User: Which surface does this nanobody cover on its target, the autotransporter-associated beta strand repeat-containing protein of Salmonella enterica?

Target: HGTFTVDADSTFTVTSELDETTANSNWNGSKLTKQGDGTLILSNTGNDYGDTVIDGGILAAKDAASLGTGDVTIAENATLALSQGTLDNNVTGGGQIVKSGSDELIVTGDNNYSGGTTISGGTLTADHADSLGSGDIDNSG

Starting nanobody: QVQLVESGGGLVQVGGSLRLSCVVSGSVSGVIVIGWYRQAPGKRREMVADILGDLSPDYAGSVKGRFTISRDNAKKTSYLQMNNVKPEDTGVYYCRLISLNSYWGQGTQVTVSS

Advisor: It covers beta strands bearing threonines and aliphatic side chains, plus adjoining loops rich in serine and glycine. All structures and outcomes here come from computation, not experiment. Numbering runs sequentially along each chain, without an antibody scheme, and mutations always refer to the binder.

User: The first trial is S29R, at a CDR1 serine with no lasting target contact. What happens?

Advisor: Predicted affinity is essentially unchanged. The arginine only grazes target A8 and D9, apparently too lightly to matter. The starting design remains the current lead.

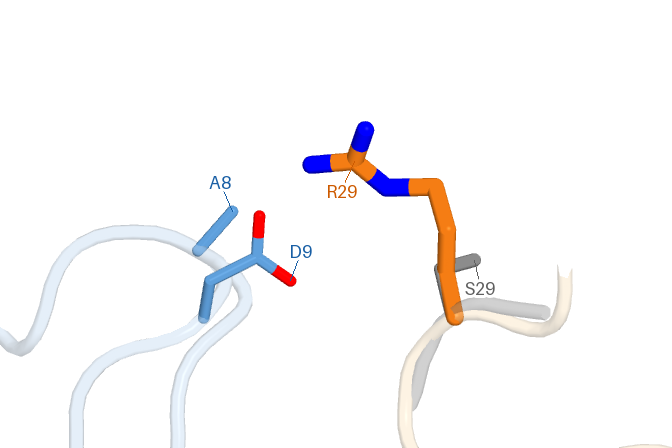
S29R beside target A8 and D9, with the old side chain gray, the new one orange and target residues blue. Throughout, dashed lines are the polar contacts of just the one model drawn; the text counts only contacts that most of the models share.

User: And V31Y/I32V in CDR1? V31 brushes target T39 and I58, while I32 rests on target I58, T79 and V98.

Advisor: Predicted affinity decreases. Y31 just skims target T39, and V32 meets target I58 and A81, leaving T79 and V98. The loop may sit less snugly, though either mutation could be responsible.

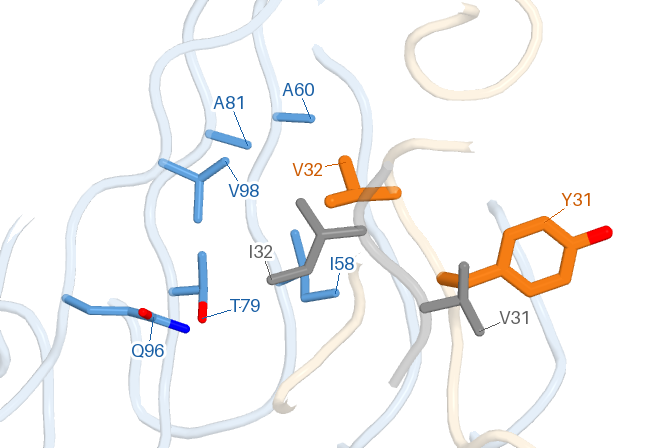
V31Y/I32V with target I58, T79, A81 and V98.

User: What about L55K? This CDR2 leucine lies against target I41 and K62.

Advisor: The modelled interface deteriorates. Lysine keeps only the contact with target I41, and binder S56 loses its backbone hydrogen bond to target K62. Repulsion between the lysines is a plausible cause.

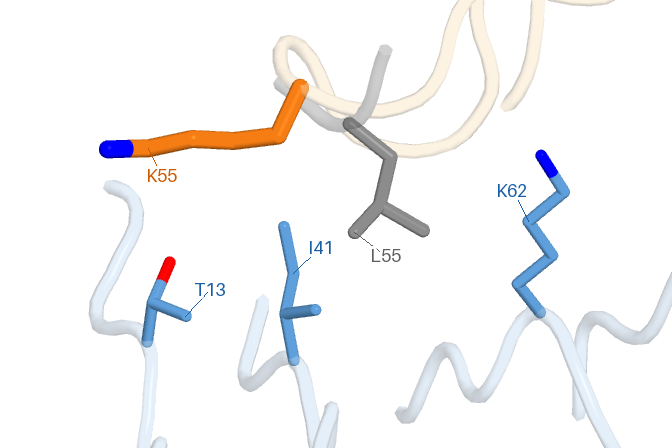
L55K near target T13, I41 and K62.

User: Next is I32V/D54T. I32 contacts target I58, T79 and V98, and D54 in CDR2 grazes target T11 and I41.

Advisor: Predicted affinity increases, making this the current lead. V32 retains the isoleucine's partners, T54 settles against target T11, and binder S99 gains a backbone hydrogen bond to target Q96. Threonine may suit this uncharged patch better than aspartate, but neither mutation is tested alone.

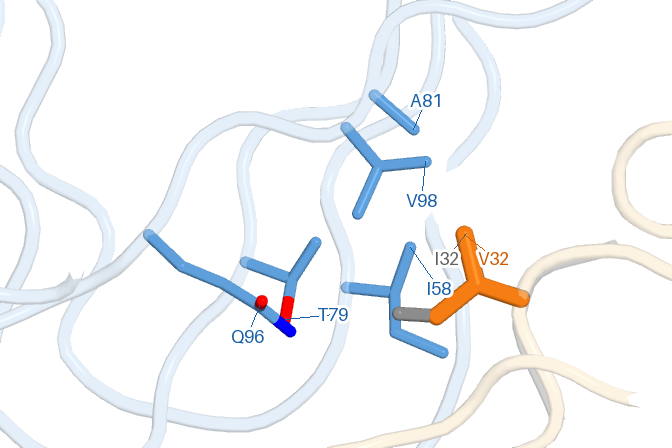
I32V among target I58, T79, Q96 and V98.

User: On that background, what does P57K/L100V do? P57 in CDR2 lightly touches target K62, and L100 in CDR3 leans on target N77.

Advisor: Predicted affinity is much lower. K57 has no stable partner, and V100 only skims target N77 and Q96. Binder S56 and R96 also lose hydrogen bonds to target K62 and S140, respectively. Lost proline rigidity and valine's shorter reach could both contribute.

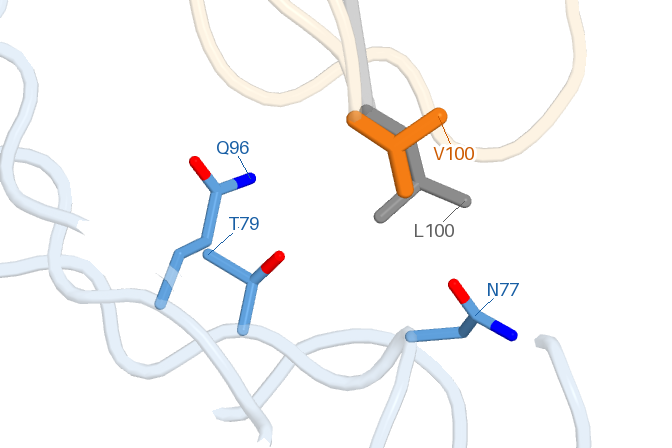
L100V beside target N77, T79 and Q96.

User: How about D58R in CDR2? The aspartate sits against target G101 and hydrogen-bonds to the backbone and side chain of target S102, close to the like-charged target D103.

Advisor: The modelled interface deteriorates sharply. The binder cannot be placed reliably, so the arginine's contacts are unknown. Aspartate's compact hydrogen bonding probably matters more than relieving the nearby repulsion.

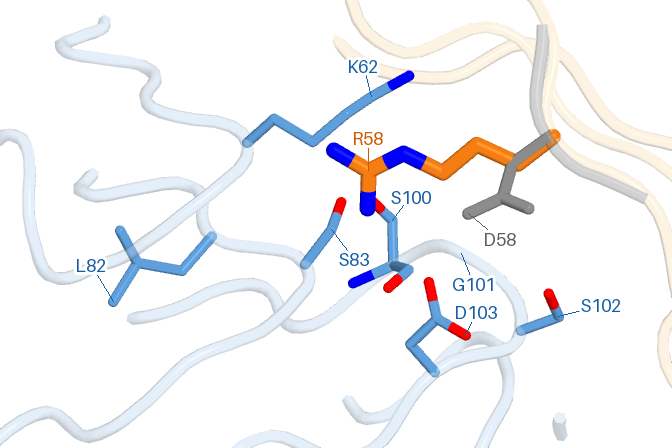
D58R, overlaid on the earlier pose, near target G101, S102 and D103.

User: And R96H? This CDR3 arginine forms a salt bridge with target D138 and a hydrogen bond with target S140.

Advisor: There is a large decrease in predicted affinity. Histidine merely brushes target S120 and S140, although binder W104 gains contact with the latter. Shorter and mostly neutral, histidine likely cannot replace the salt bridge.

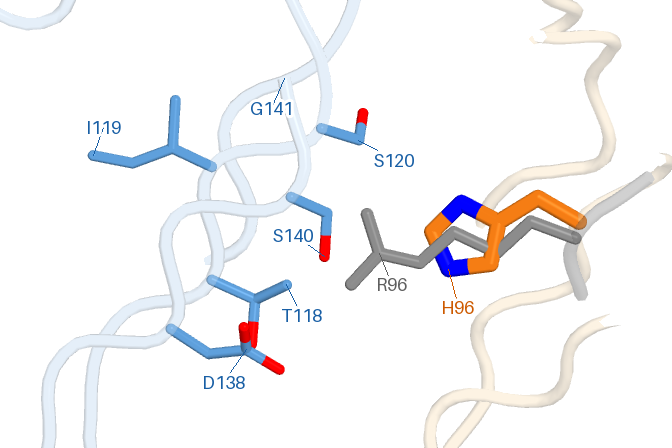
R96H with target S120, D138 and S140.

User: What follows from V31I/L100A? V31 is in slight contact with target I58, and L100 rests on target N77.

Advisor: Predicted affinity is lower. I31 remains marginal, while A100 leaves target N77 and hardly reaches target Q96. That lost packing is a reasonable suspect, though the pair does not isolate it.

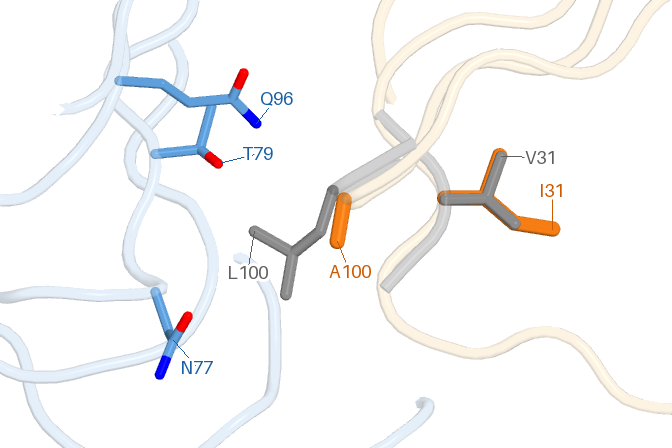
V31I/L100A, with target N77, T79 and Q96 shown.

User: Now L52K/I98S. L52 in CDR2 covers target A60, and I98 in CDR3 meets target V98.

Advisor: Predicted affinity decreases steeply, and no dependable binding arrangement emerges. Putting charged and polar groups against these nonpolar spots may be costly, but their separate effects are unknown.

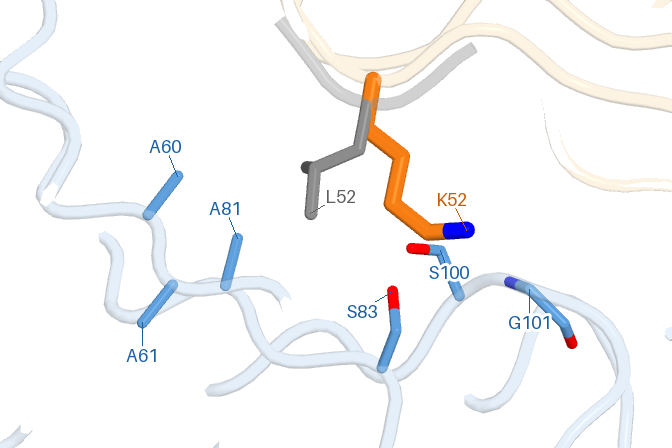
L52K, superimposed on the earlier pose, near target A60, A81 and S100.

User: What about G30T/D50N? G30 in CDR1 grazes target I58, and D50 in CDR2 hydrogen-bonds to the backbone of target G101.

Advisor: The modelled interface deteriorates greatly. T30 contacts target I58 and bonds to the backbone of target D37, while N50 bonds to target S120 instead of G101. Binder V33 and M47 lose contact with target S100 and G101, respectively. A looser hold on that loop may outweigh the gains, whichever mutation causes it.

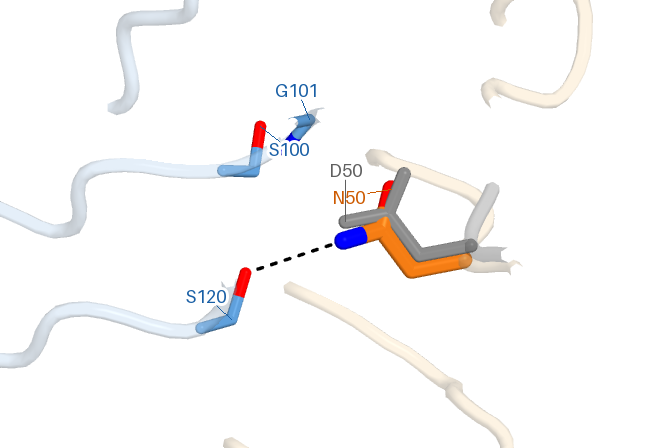
D50N beside target S100, G101 and S120.

User: And I98Y, where the isoleucine lies against target V98?

Advisor: Predicted affinity is far lower. Tyrosine keeps that contact and hydrogen-bonds to target Q96, but binder R96 loses its salt bridge and binder S99 its backbone bond. The bulky ring seems to displace its CDR3 neighbours.

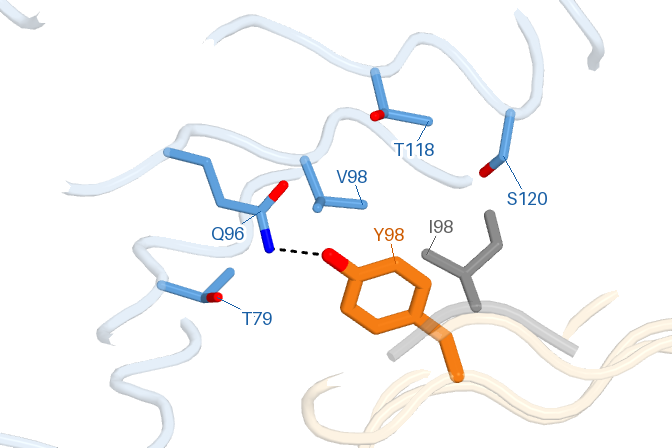
I98Y among target Q96, V98 and T118.

User: What does G53V do? This CDR2 glycine has no persistent target contact.

Advisor: The modelled interface improves, and G53V joins I32V/D54T in the current lead. Valine nestles among target T39, I41, I58 and A60, probably filling a vacant, largely nonpolar space. Binder Y37 and D50 gain hydrogen bonds to target S120, as does binder R96 to the backbone of target I119. Some contacts go, including binder T54's with target T11.

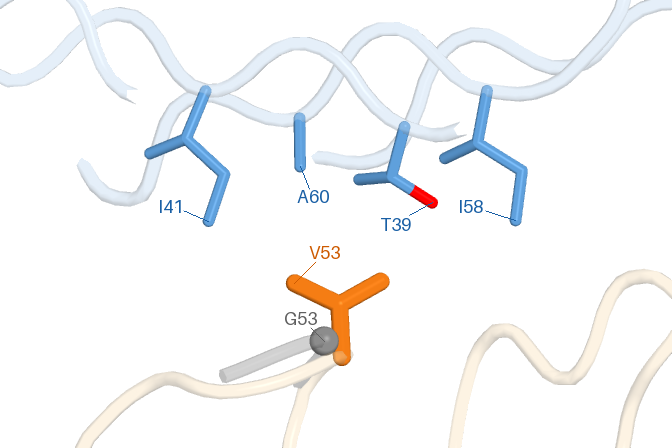
G53V with target T39, I41, I58 and A60.

User: From there, what about L52Q/V53L? L52 touches target A60 and S100, and V53 has the contacts just described.

Advisor: Predicted affinity decreases markedly. Q52 hydrogen-bonds to target S83 and S100 but leaves A60, and L53 retains only target T39. Added polarity, leucine's different shape, or both may spoil the nonpolar fit.

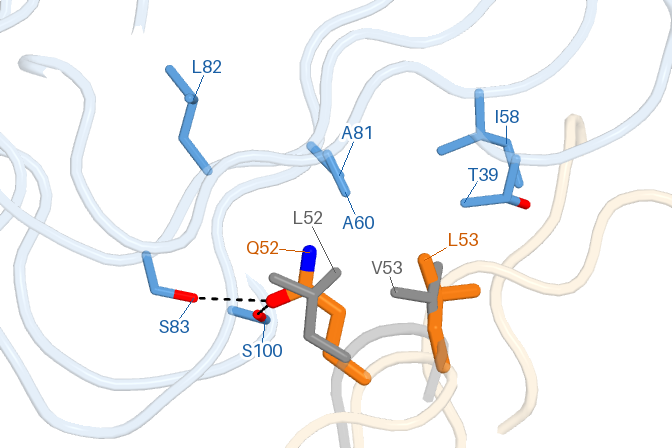
L52Q/V53L near target T39, A60, S83 and S100.

User: And V32M? The valine sits on target I58, T79 and V98.

Advisor: This trial gives lower predicted affinity. Methionine keeps the same partners, but binder V53 loses target I58, and binder Y37 and D50 lose bonds to target S120. The longer side chain may shift the binder, a cost that a new salt bridge from binder D58 to target K62 apparently does not repay.

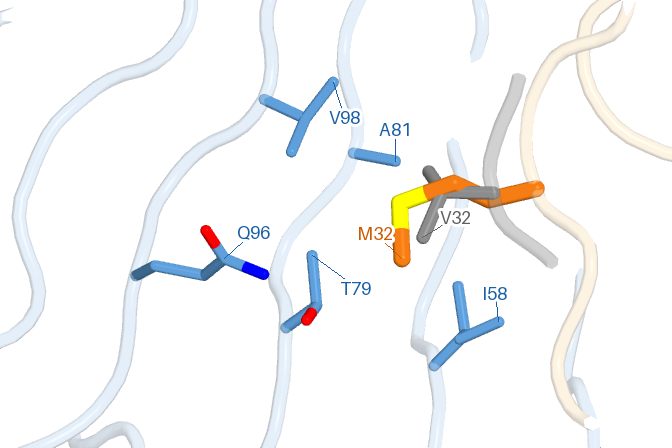
V32M beside target I58, T79 and V98.

User: How does L52T/L100F fare? L52 contacts target A60 and S100, and L100 contacts target N77.

Advisor: The modelled interface deteriorates severely. F100 still meets target N77, but T52 scarcely reaches target S100, and binder V53 loses target I41 and A60. Weakened CDR2 packing is a likely explanation, though the phenylalanine may contribute.

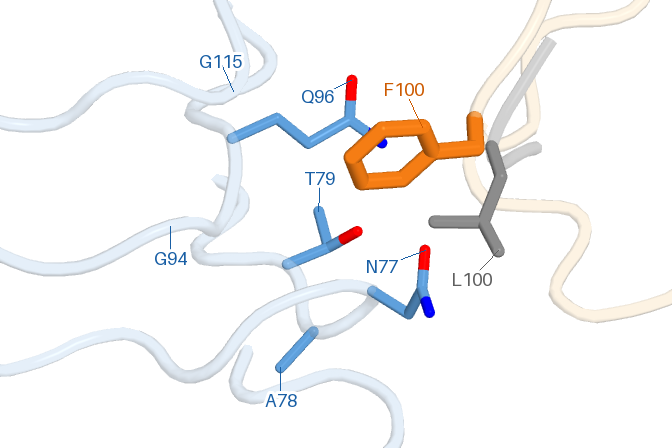
L100F with target N77, T79 and Q96.

User: What about L100R alone, at that same contact with target N77?

Advisor: Predicted affinity holds about level, so the current lead keeps leucine. Arginine preserves the contact, perhaps through its aliphatic stem, while binder V53 loses target A60.

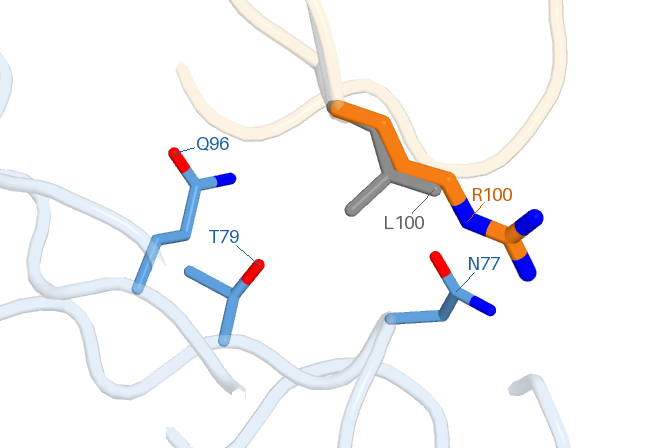
L100R near target N77, T79 and Q96.

User: And D50L/I98T? D50 hydrogen-bonds to target G101 and S120, and I98 lies across target V98, T118 and S120.

Advisor: Predicted affinity decreases. L50 touches the aspartate's partners without hydrogen bonding, T98 keeps only target V98, and binder Y59 loses its backbone bond to target S102. Lost polar bonds and reduced packing could each play a part.

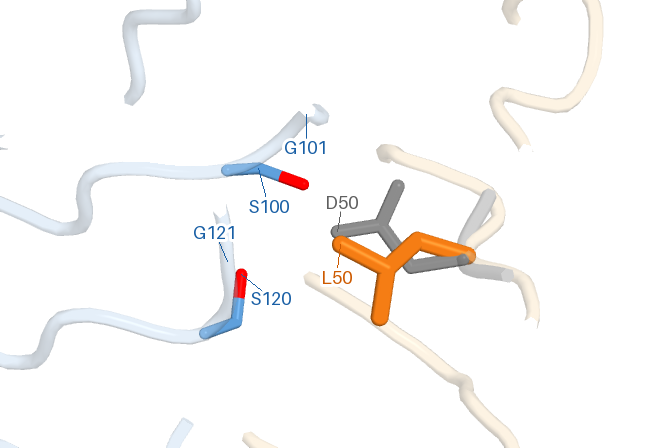
D50L beside target G101 and S120.

User: What happens with D50P/D58N? D50 bonds to target G101 and S120, and D58 to target S102.

Advisor: Much lower predicted affinity results, with the binder's placement too uncertain to assign contacts. Proline may distort the binder's strand, and asparagine alters the hydrogen bonding available, but the effects cannot be separated.

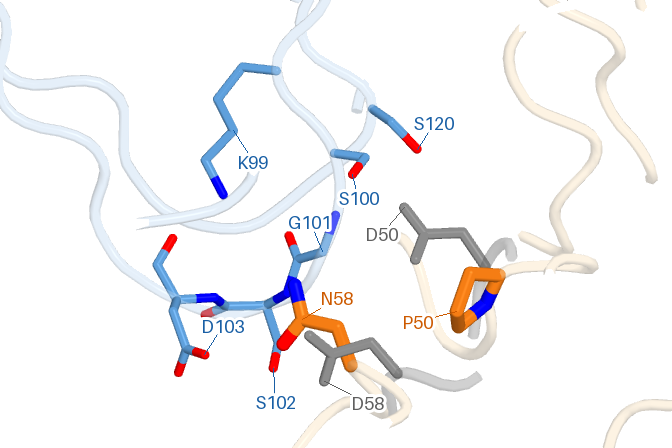
D50P/D58N, laid over the earlier pose, with target G101, S102, D103 and S120.

User: Which design is best overall, and what does this target want from a binder?

Advisor: The best carries I32V/G53V/D54T, with a confidently modelled interface and much higher predicted affinity than the start.

Final nanobody: QVQLVESGGGLVQVGGSLRLSCVVSGSVSGVVVIGWYRQAPGKRREMVADILVTLSPDYAGSVKGRFTISRDNAKKTSYLQMNNVKPEDTGVYYCRLISLNSYWGQGTQVTVSS

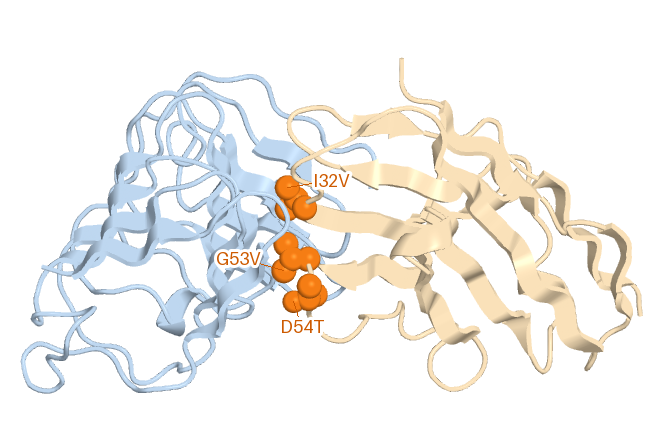
The final complex, with the target pale blue, the binder pale orange and side chains that differ from the start as orange spheres.

Over the target's strands, the predictions favor closely fitting aliphatic side chains: binder V32, L52, V53, L55 and I98. Valine at 53 is the only gain traced to a single mutation. Threonine at 54 accompanies a gain, and position 100 accepts either leucine or arginine against target N77.

Along the target's loops, they favor specific polar partners: binder D50 for target G101 and S120, binder D58 for target S102, and binder R96 for target D138. The evidence for binder D50 and L52 comes only from paired mutations. The binder's framework residues Y37, M47 and W104 also make contact but remain untested.

The predictions argue against extra bulk at binder positions 32 and 98, positive charge at 55 or 58, and histidine at 96. They favor filling unused space while preserving the salt bridge to target D138 and the hydrogen bonds to target G101 and S102.